# Design review: an antibody Fv against a GFA family protein

The target is a GFA family protein from *Paradevosia shaoguanensis*, possibly one domain of a longer chain.

Target sequence: MPEGKTRIARCACGALEVRVEGEPFEVHMCSCRDCQRSSGSAFTYTAFFAPEMRITVSGEYRTWRRLAETGRYDDSCFCPNCGATVFGWVEGYPGVTKVAVGCFNEPDFPAPTKLCWSSRKAAWLVMPDGIEELATQ

Starting antibody, heavy and light variable domains: VH: EVQLLESGGGLVQPGGSLRLSCAASGFDIEYSWLTWVRQAPGKGLEWVSSILVVLNRPYYADSVKGRFTISRDNSKNTLYLQMNSLRAEDTAVYYCAKVEQFEYSNLALALWGRGTLVTVSS VL: DIQMTQSPSSLSASVGDRVTITCRASQSIYKNLNWYQQKPGKAPKLLIYAASKLQSGVPSRFSGSGSGTDFTLTISSLQPEDFATYYCQQGFEVTITFGQGTKLEIK

Modelled complex:
Amino acid sequence: MPEGKTRIARCACGALEVRVEGEPFEVHMCSCRDCQRSSGSAFTYTAFFAPEMRITVSGEYRTWRRLAETGRYDDSCFCPNCGATVFGWVEGYPGVTKVAVGCFNEPDFPAPTKLCWSSRKAAWLVMPDGIEELATQ
Amino acid sequence: EVQLLESGGGLVQPGGSLRLSCAASGFDIEYSWLTWVRQAPGKGLEWVSSILVVLNRPYYADSVKGRFTISRDNSKNTLYLQMNSLRAEDTAVYYCAKVEQFEYSNLALALWGRGTLVTVSS
Amino acid sequence: DIQMTQSPSSLSASVGDRVTITCRASQSIYKNLNWYQQKPGKAPKLLIYAASKLQSGVPSRFSGSGSGTDFTLTISSLQPEDFATYYCQQGFEVTITFGQGTKLEIK
């Protein structure tokens, strides 16, 4: 049930756009090794949108598929011009779209409710109150 | 071998109830989007209901909303469709199908069962 | 809901003919259009996904094209096993919908 708000996530150069109608059902951070390496950051900040949210993709993208610890695929879709990863899918959650929150470029985007793999969190990272920390996932 | 097998169809009177089952083998339904599609005799395909199992998120066609309930039992790897307040227009072959998400978030029905016939007749 | 309109509703053709079936969506579904073949007494079979991508095991004489609202399924040289009913389906919204079907019969 999409509720009104439309957001656009863009790669760094603007050629790849993902338009989303509705609110994410989950927003989380992850500090697992793969998330740190793939993002080039101490953590990822990812929003997940249910299948009833209207997702439209404009522009070219390439997909990098990796196998998650579960053996199921995890797809990251990135702009071939600038290299930014904007969105993707996870085999275990068909119909769900994950979006890199930084690509919305909205400082008031909903905050994460949890940090996955806090056991690999950078020592300097202090978590705000109210964020659930999971040692793994 | 990956397959879906429907069962539970039969003859039922208007106003009656029936529960269909769809047994999955070769894959885990917990991480699947599963769907019921029906086809009245001599007619086209009509989507009935879907469920994104891992999130327990059901979806229904307007024609069945409030009367049908989609559900599953992960321990039996089985999808169900509880059909209540049945009407003559519910007469159809009911197929179970697995949704695959393809590029551009396209939802397609890549795996189908053989179907089970439901006849609603006075 | 997004309505899908197929044309023609039925079609007679001979083996070897080139056959074209069209599908129109009531609003843009971008490339989120799938085609199915159904033979009598059998479940539908996915032929083409995402408007133009051929499903594994489907003969290359089948092709699809289009985006937005207008889509086409083409069989370049009709074979005896291609006599069936064909359906389009939008995969854009969770409330998926099918076209009414096109019955392809031998002339």

Residues are numbered sequentially along each chain, not by an antibody scheme. Structures and outcomes alike are computed: a model scores predicted complexes, nothing here is measured, and whether any of these designs binds is unknown.

## 1. Heavy S32V and heavy E103S

The first mutant changes the starting design, which is the best design so far, at two heavy-chain positions. Ser32, in CDR-H1, only grazes the target's Pro94. Glu103, in CDR-H3, lightly touches the target's Tyr61 and Trp89.

For the S32V and E103S variant, the interface with the target is predicted to bind no differently, so the best design so far stays as it was. Val32 still skims Pro94 and now Gly92, while Ser103 keeps a light touch on Trp89. Heavy Tyr104 trades Tyr61 for Trp89. Both original side chains had little contact to lose, which probably explains the flat result.

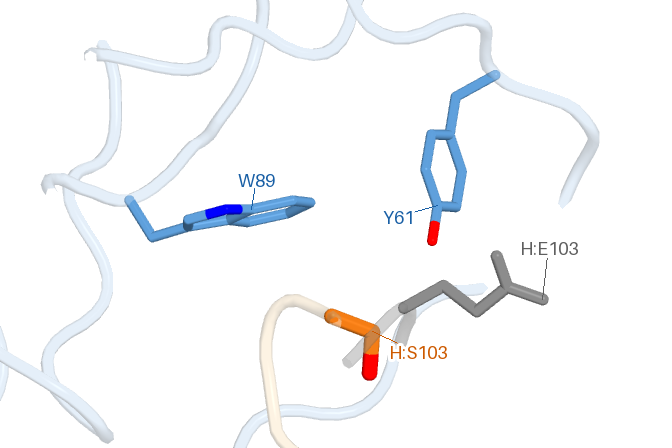
Heavy E103S beside the target's Tyr61 and Trp89, with the old side chain in gray, the new one in orange and the target's residues in blue. Here and below, any dashes link polar atoms that lie close in one sampled model; the text follows the consensus of the predictions, so the two can differ.

## 2. Heavy Y31I, heavy S32R and heavy L55I

This mutant makes three heavy-chain substitutions. In CDR-H1, Tyr31 lies against the target's Arg72 and Gly92, and Ser32 grazes Pro94. In CDR-H2, Leu55 sits against the target's Phe25 and Tyr93.

Against the best design so far, the trio is predicted to leave the antibody a much poorer binder, and none of it is kept. The model finds no reliable placement for the complex, so there are no new contacts to read. One possible reason is charge: Arg32 adds a positive group next to a residue that already meets the target's Arg72. The three effects cannot be separated.

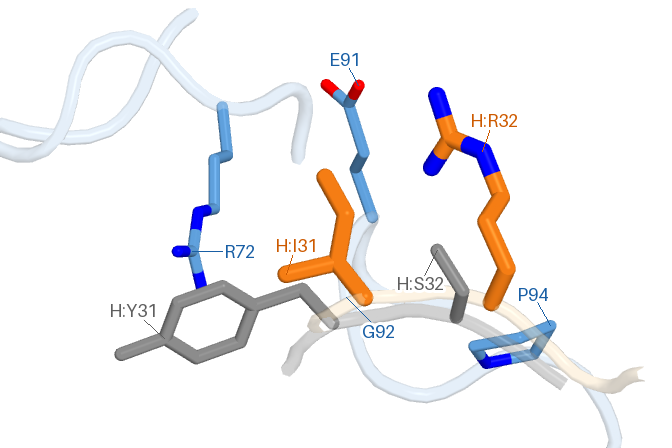
Heavy Y31I and S32R, shown with the target's Arg72, Glu91, Gly92 and Pro94.

## 3. Heavy S105P, light N32Y and light F92Y

Heavy Ser105, in CDR-H3, hydrogen-bonds to the target's Trp89. Light Asn32, in CDR-L1, has no lasting contact with the target. Light Phe92, in CDR-L3, brushes Ile55 and Thr56.

Binding-wise, this variant is predicted to be improved, and all three substitutions carry forward into the best design so far. Their own contacts do not show why: Pro105 gives up the Trp89 hydrogen bond, Tyr32 still has no steady partner, and Tyr92 merely brushes Arg54. The visible gain is at unchanged heavy Tyr104, which leaves Tyr61, rests against Trp89 and hydrogen-bonds to Thr97. That shift may account for the result, but it cannot be assigned to one substitution.

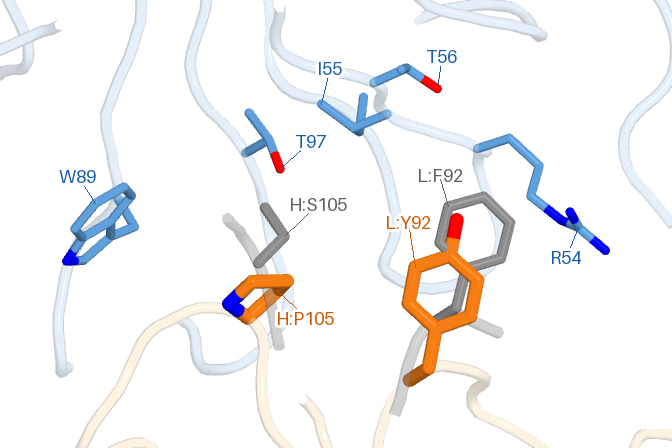
Light F92Y and heavy S105P, shown with the target's Arg54, Ile55, Thr56, Trp89 and Thr97.

## 4. Heavy S32W and heavy Y104R

Heavy Ser32 again grazes Pro94. Heavy Tyr104 is now well engaged: it lies against the target's Trp89 and Gly95, and hydrogen-bonds to Thr97 and to the backbone of Val96.

Together, S32W and Y104R likely disfavor complex formation, and by a large margin in the prediction; neither is kept. Trp32 gains nothing beyond the same light touch on Pro94. Arg104 keeps its contact with Trp89 and forms a salt bridge with Asp75, but it also comes close to Arg65, which has the same charge. That repulsion, with the loss of the tyrosine's hydrogen bonds, may outweigh the new salt bridge.

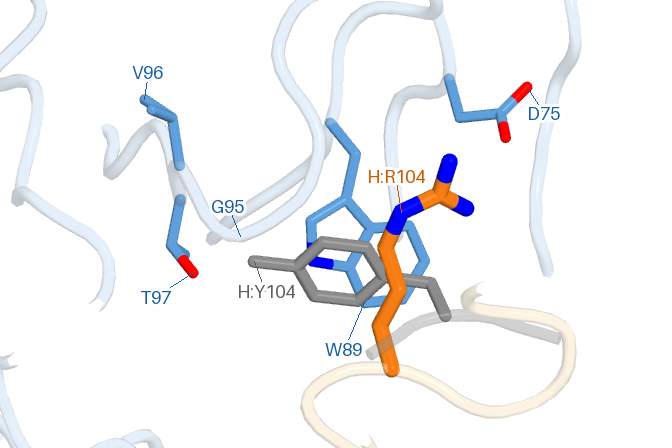
Heavy Y104R, shown with the target's Asp75, Trp89, Gly95, Val96 and Thr97.

## 5. Heavy Y31G, heavy Y104N and light K31N

Heavy Tyr31 touches the target's Arg72 and Gly92, and heavy Tyr104 has the Trp89, Gly95, Val96 and Thr97 contacts just described. Light Lys31, in CDR-L1, has no steady contact with the target.

For this variant, the interface with the target is predicted to bind worse, and the best design so far is unchanged. Gly31 only skims Gly92 and Pro94, and Asn104 holds nothing steadily. Heavy Gln101 drops its hydrogen bond to the backbone of Gly95 and bonds to that of Val90 instead. Losing two aromatic side chains plausibly costs contact, though light K31N is mixed in.

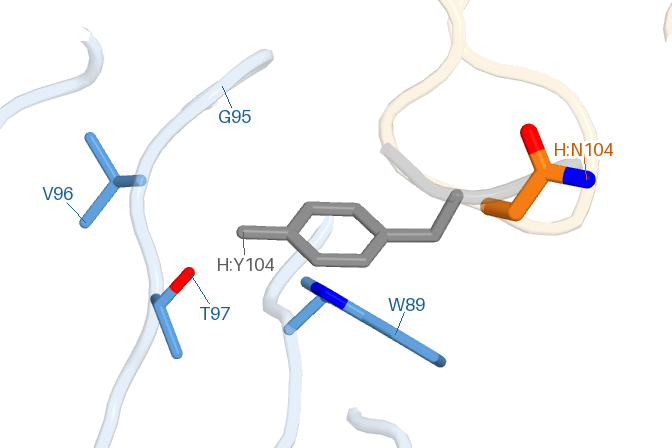
Heavy Y104N, shown with the target's Trp89, Gly95, Val96 and Thr97.

## 6. Heavy Y31V, heavy S32N and light E93Q

Heavy Tyr31 lies against Arg72 and Gly92, and heavy Ser32 grazes Pro94. Light Glu93, in CDR-L3, forms a salt bridge with the target's Arg54.

Against the best design so far, these substitutions are predicted to leave the antibody a poorer binder, and they are dropped. Val31 keeps Arg72 but loses Gly92, and Asn32 behaves much as serine did. Light Gln93 is uncharged and just brushes Arg54. The lost salt bridge is the clearest change and a likely contributor, although the smaller side chain at heavy 31 may matter too.

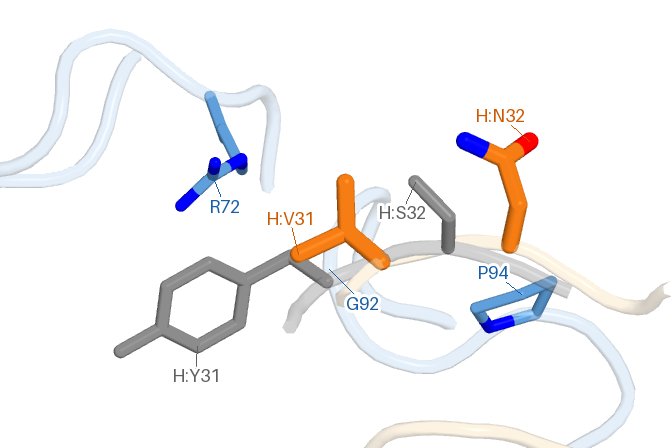
Heavy Y31V and S32N, shown with the target's Arg72, Gly92 and Pro94.

## 7. Heavy W33L, heavy V54P and heavy N106R

Heavy Trp33, in CDR-H1, covers the target's Pro51, Pro94 and Gly95. Heavy Val54, in CDR-H2, rests on Tyr93. Heavy Asn106, in CDR-H3, has no steady contact.

Binding-wise, the variant is predicted to be severely impaired, and nothing is carried forward. The antibody shifts on the target. Leu33 loses Gly95; Pro54 reaches Phe25, Tyr93 and Val96; Arg106 hydrogen-bonds to the backbone of Pro51 and Met53. Meanwhile heavy Leu52 leaves Pro94, Leu55 leaves Tyr93 and Arg57 leaves Ala50. The new contacts appear not to repay the old ones, and the smaller, non-aromatic Leu33 may be part of the reason.

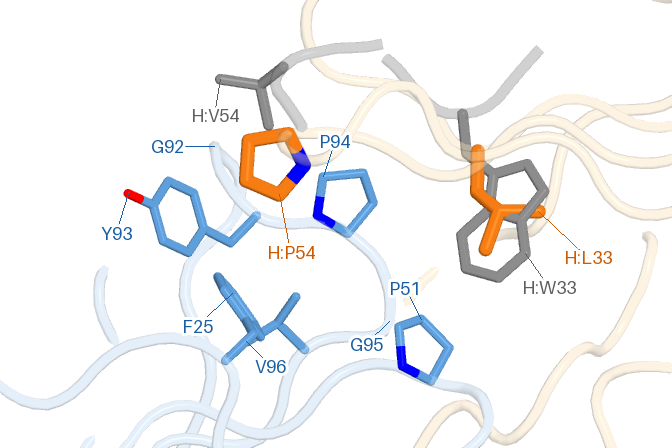
Heavy W33L and V54P, shown with the target's Phe25, Pro51, Gly92, Tyr93, Pro94, Gly95 and Val96.

## 8. Heavy Y104F and light Y92H

Heavy Tyr104 combines aromatic contact with Trp89 and Gly95 with hydrogen bonds to Thr97 and the backbone of Val96. Light Tyr92 brushes Arg54.

The pair likely leaves complex formation unaffected, according to the prediction, and the best design so far stands. Phe104 still lies against Trp89, Gly95, Val96 and Thr97, but without the hydroxyl it loses both hydrogen bonds. His92 has no steady contact. The retained aromatic surface may compensate for the missing hydrogen bonds.

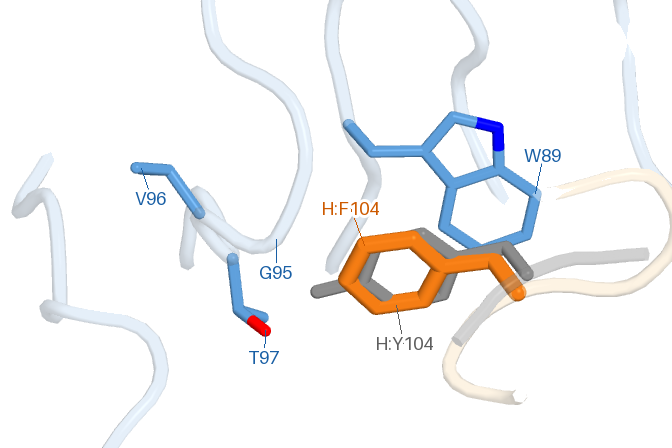
Heavy Y104F, shown with the target's Trp89, Gly95, Val96 and Thr97.

## 9. Heavy S32F and heavy L52G

Heavy Ser32 grazes Pro94. Heavy Leu52, in CDR-H2, fits against the target's Pro51 and Pro94.

For the S32F and L52G variant, the interface with the target is predicted to bind far worse, so both substitutions are set aside. No trustworthy placement emerges, and new contacts cannot be described. Glycine has no side chain to replace leucine's greasy contact with the two prolines, which is a plausible cause, but Phe32 arrives at the same time.

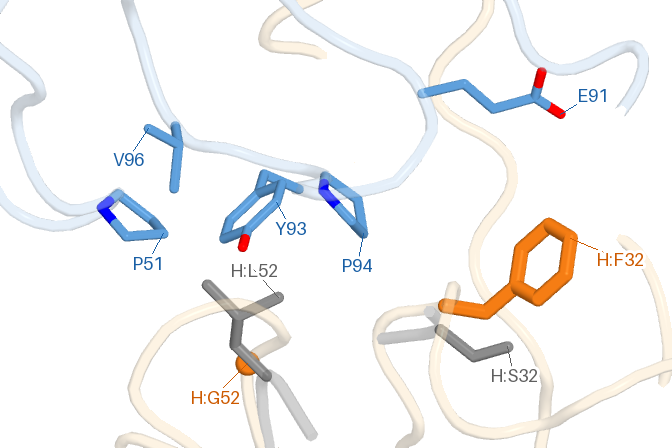
Heavy L52G and S32F, laid onto the earlier design's pose, with the target's Pro51, Glu91, Tyr93, Pro94 and Val96.

## 10. Heavy W33F and heavy L52I

Heavy Trp33 touches Pro51, Pro94 and Gly95, and its neighbor Leu52 shares the two prolines.

Against the best design so far, W33F with L52I is predicted to leave the antibody a better binder, and both carry forward alongside heavy S105P, light N32Y and light F92Y. Phe33 and Ile52 keep every contact of the residues they replace. Elsewhere, heavy Pro105 meets Ile55, light Gln27 hydrogen-bonds to Arg54 and light Tyr32 settles on Thr56. The smaller aromatic at 33 may let the chains sit better, but the contacts do not settle which substitution helps.

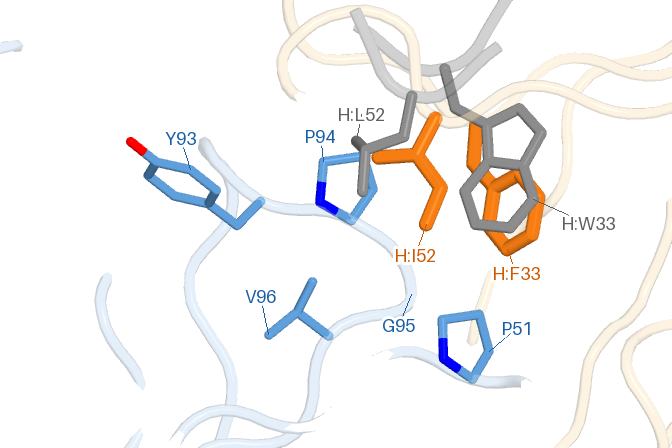
Heavy W33F and L52I, shown with the target's Pro51, Tyr93, Pro94, Gly95 and Val96.

## 11. Heavy I52F and light Y32T

Heavy Ile52 rests on Pro51 and Pro94. Light Tyr32 lies against Thr56 and hydrogen-bonds to the backbone of Val57.

Binding-wise, the variant is predicted to be badly impaired, and the best design so far is kept. The model again gives no dependable placement. Phe52 is bulkier than isoleucine, and Thr32 is too small to offer tyrosine's aromatic surface; either could contribute.

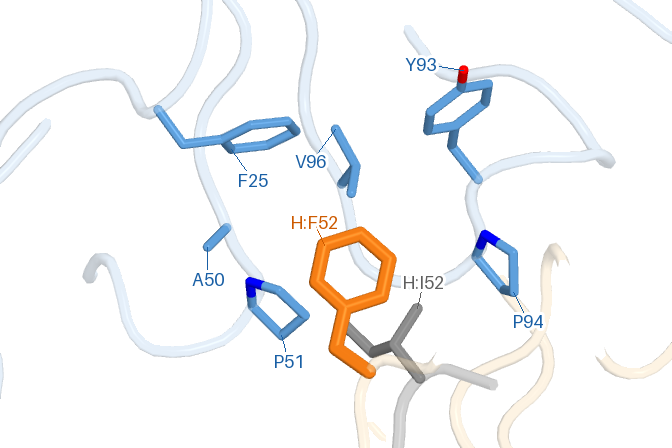
Heavy I52F, shown with the target's Phe25, Ala50, Pro51, Tyr93, Pro94 and Val96.

## 12. Heavy Y31D, heavy Y104G and light Y92W

Heavy Tyr31 contacts Arg72 and Gly92. Heavy Tyr104 touches Trp89 and Thr97, and hydrogen-bonds to Thr97 and the backbone of Gly95 and Val96. Light Tyr92 rests on Arg54 and hydrogen-bonds to Thr56.

This combination likely disfavors complex formation, with a large predicted loss, and is not kept. Asp31 does gain a salt bridge with Arg72, and Trp92 spreads over Arg54, Ile55 and Thr56. But Gly104 barely reaches Tyr61 and Trp89, and light Gln27 and Tyr32 lose their contacts with Arg54 and Thr56. The missing side chain at 104 is one likely cost among several.

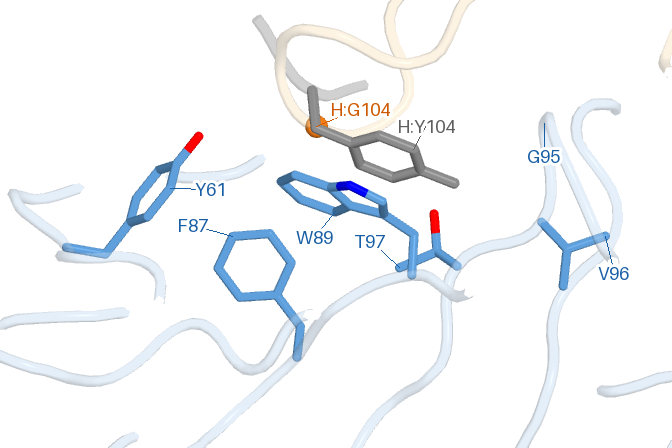
Heavy Y104G, shown with the target's Tyr61, Phe87, Trp89, Gly95, Val96 and Thr97.

## 13. Heavy S32Y, heavy P105V and light E93N

Heavy Ser32 grazes Pro94, heavy Pro105 sits on Ile55, and light Glu93 holds Arg54 through a salt bridge.

For this variant, the interface with the target is predicted to bind far worse, and the best design so far remains. Tyr32 adds only glancing contacts with Glu91 and Gly92, and Val105 keeps Ile55. Asn93 loses Arg54 entirely, light Gln27 loses its hydrogen bond there, and heavy Phe33 pulls off Pro51 and Gly95. Removing the negative charge opposite Arg54 is a probable factor, not an isolated one.

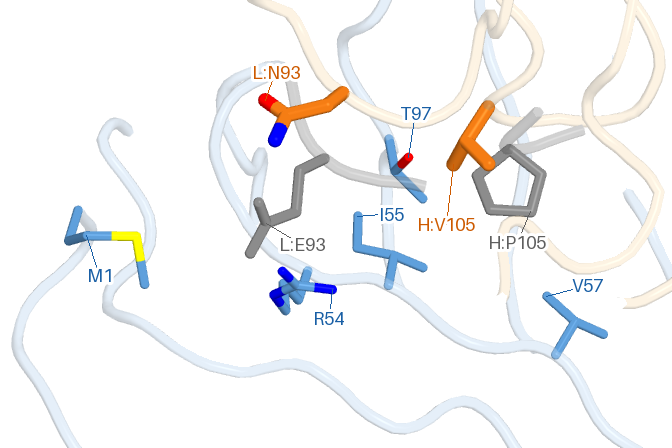
Heavy P105V and light E93N, shown with the target's Met1, Arg54, Ile55, Val57 and Thr97.

## 14. Heavy F33I and heavy R57S

Heavy Phe33 covers Pro51, Pro94 and Gly95. Heavy Arg57, in CDR-H2, lies against Ala50 and forms a salt bridge with the target's Glu52.

Against the best design so far, F33I and R57S are predicted to leave the antibody a much poorer binder, and both are discarded. Ile33 retains only Pro94, Ser57 makes no steady contact, and heavy Leu55 comes away from Phe25. Losing an aromatic surface and a salt bridge together plausibly accounts for the drop, in unknown shares.

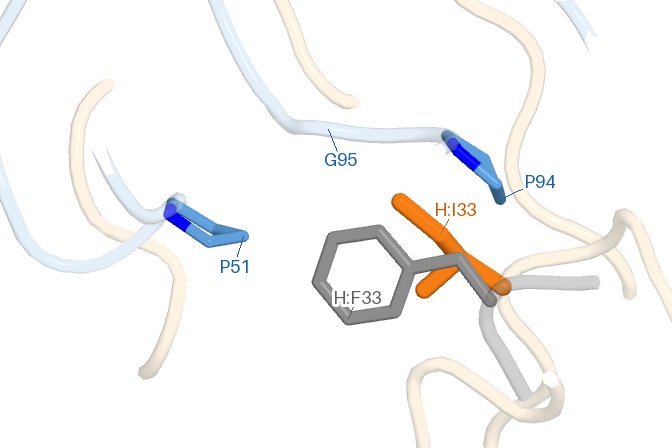
Heavy F33I, shown with the target's Pro51, Pro94 and Gly95.

## 15. Heavy Y31G, heavy I52L and heavy Y104N

Heavy Tyr31 touches Arg72 and Gly92, heavy Ile52 the two prolines, and heavy Tyr104 the Trp89 to Thr97 stretch.

Binding-wise, the variant is predicted to be unchanged, so the best design so far stays in place. Leu52 keeps both prolines, while Gly31 and Asn104 make only light contacts. Heavy Glu103 adds a hydrogen bond from its backbone to Tyr61 and touches Thr63, and Pro105 reaches Val57. These gains may offset the lost tyrosine contacts.

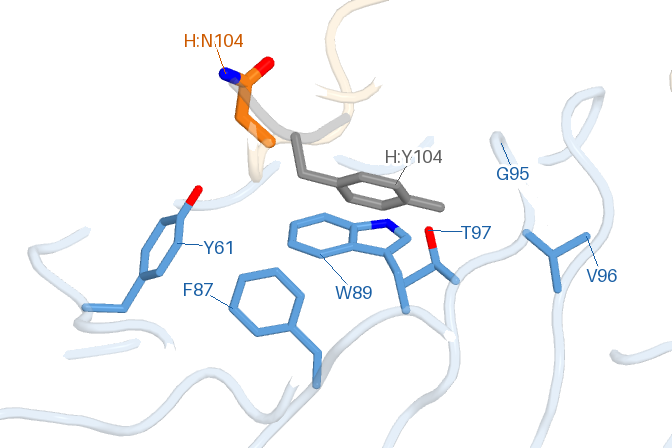
Heavy Y104N, shown with the target's Tyr61, Phe87, Trp89, Gly95, Val96 and Thr97.

## 16. Heavy I52L and light Y32V

Heavy Ile52 rests on Pro51 and Pro94. Light Tyr32 touches Thr56 and hydrogen-bonds to the backbone of Val57.

The pair likely disfavors complex formation, by the model's estimate, and is not adopted. Leu52 keeps its prolines, but Val32 has no steady contact, and heavy Tyr104 moves off Trp89 and Thr97. Valine can supply neither tyrosine's aromatic ring nor its hydrogen bond, so light 32 is the likelier source of the loss.

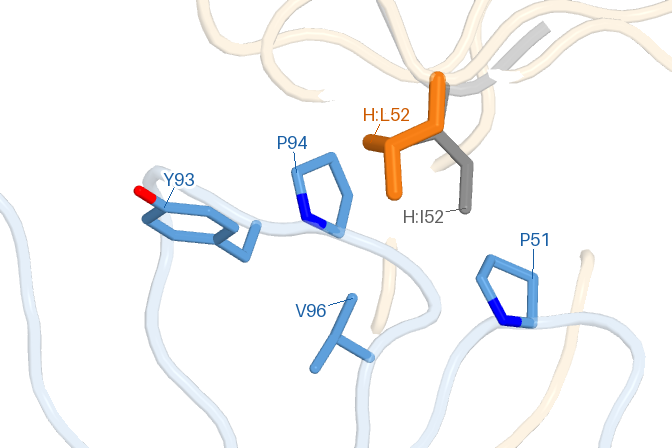
Heavy I52L, shown with the target's Pro51, Tyr93, Pro94 and Val96.

## The final design

The overall best is the design from the tenth mutant, carrying heavy W33F, L52I and S105P with light N32Y and F92Y. It is predicted to bind far better than the starting antibody, and the model is confident in its interface.

Final sequence: VH: EVQLLESGGGLVQPGGSLRLSCAASGFDIEYSFLTWVRQAPGKGLEWVSSIIVVLNRPYYADSVKGRFTISRDNSKNTLYLQMNSLRAEDTAVYYCAKVEQFEYPNLALALWGRGTLVTVSS VL: DIQMTQSPSSLSASVGDRVTITCRASQSIYKYLNWYQQKPGKAPKLLIYAASKLQSGVPSRFSGSGSGTDFTLTISSLQPEDFATYYCQQGYEVTITFGQGTKLEIK

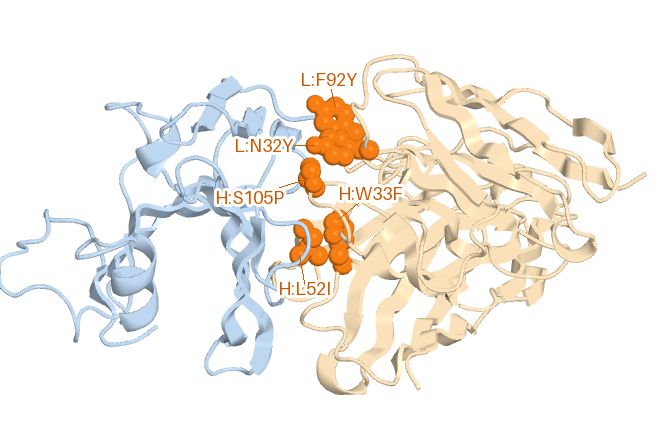
The whole final complex, with the target in pale blue, the antibody in pale orange and the side chains that differ from the start as orange spheres.

## What this target wants from a binder

The predictions favor a greasy heavy-chain patch against the target's Pro51 and Pro94. Heavy 33 wants an aromatic: Trp and Phe both serve, while Leu and Ile appear only in much weaker mutants, always with other changes. Heavy 52 wants a mid-sized aliphatic. Ile and Leu look nearly interchangeable; Gly and Phe each accompany a large loss.

Around the target's Arg54, the light chain does best with Glu93. Both uncharged replacements, Gln and Asn, lose the salt bridge in weaker mutants. Keeping heavy Arg57 opposite Glu52 is also sensible, though its one replacement came with F33I. Tyr at light 32 is favored over Thr and Val, again from paired changes.

Heavy 104 is more forgiving than its many contacts suggest. Phe is tolerated, and Asn is tolerated in one background but not clearly in another; Arg and Gly are best avoided. Heavy 31 likewise accepts Gly in one combination, so its tyrosine is useful but not proven essential. At heavy 32, Val is harmless, whereas larger or charged residues bring no solid contact and sit in losing combinations. Proline at heavy 105 is a reasonable choice, though its own benefit is never isolated.

The most useful next step is to test these substitutions singly, starting with heavy W33F and L52I.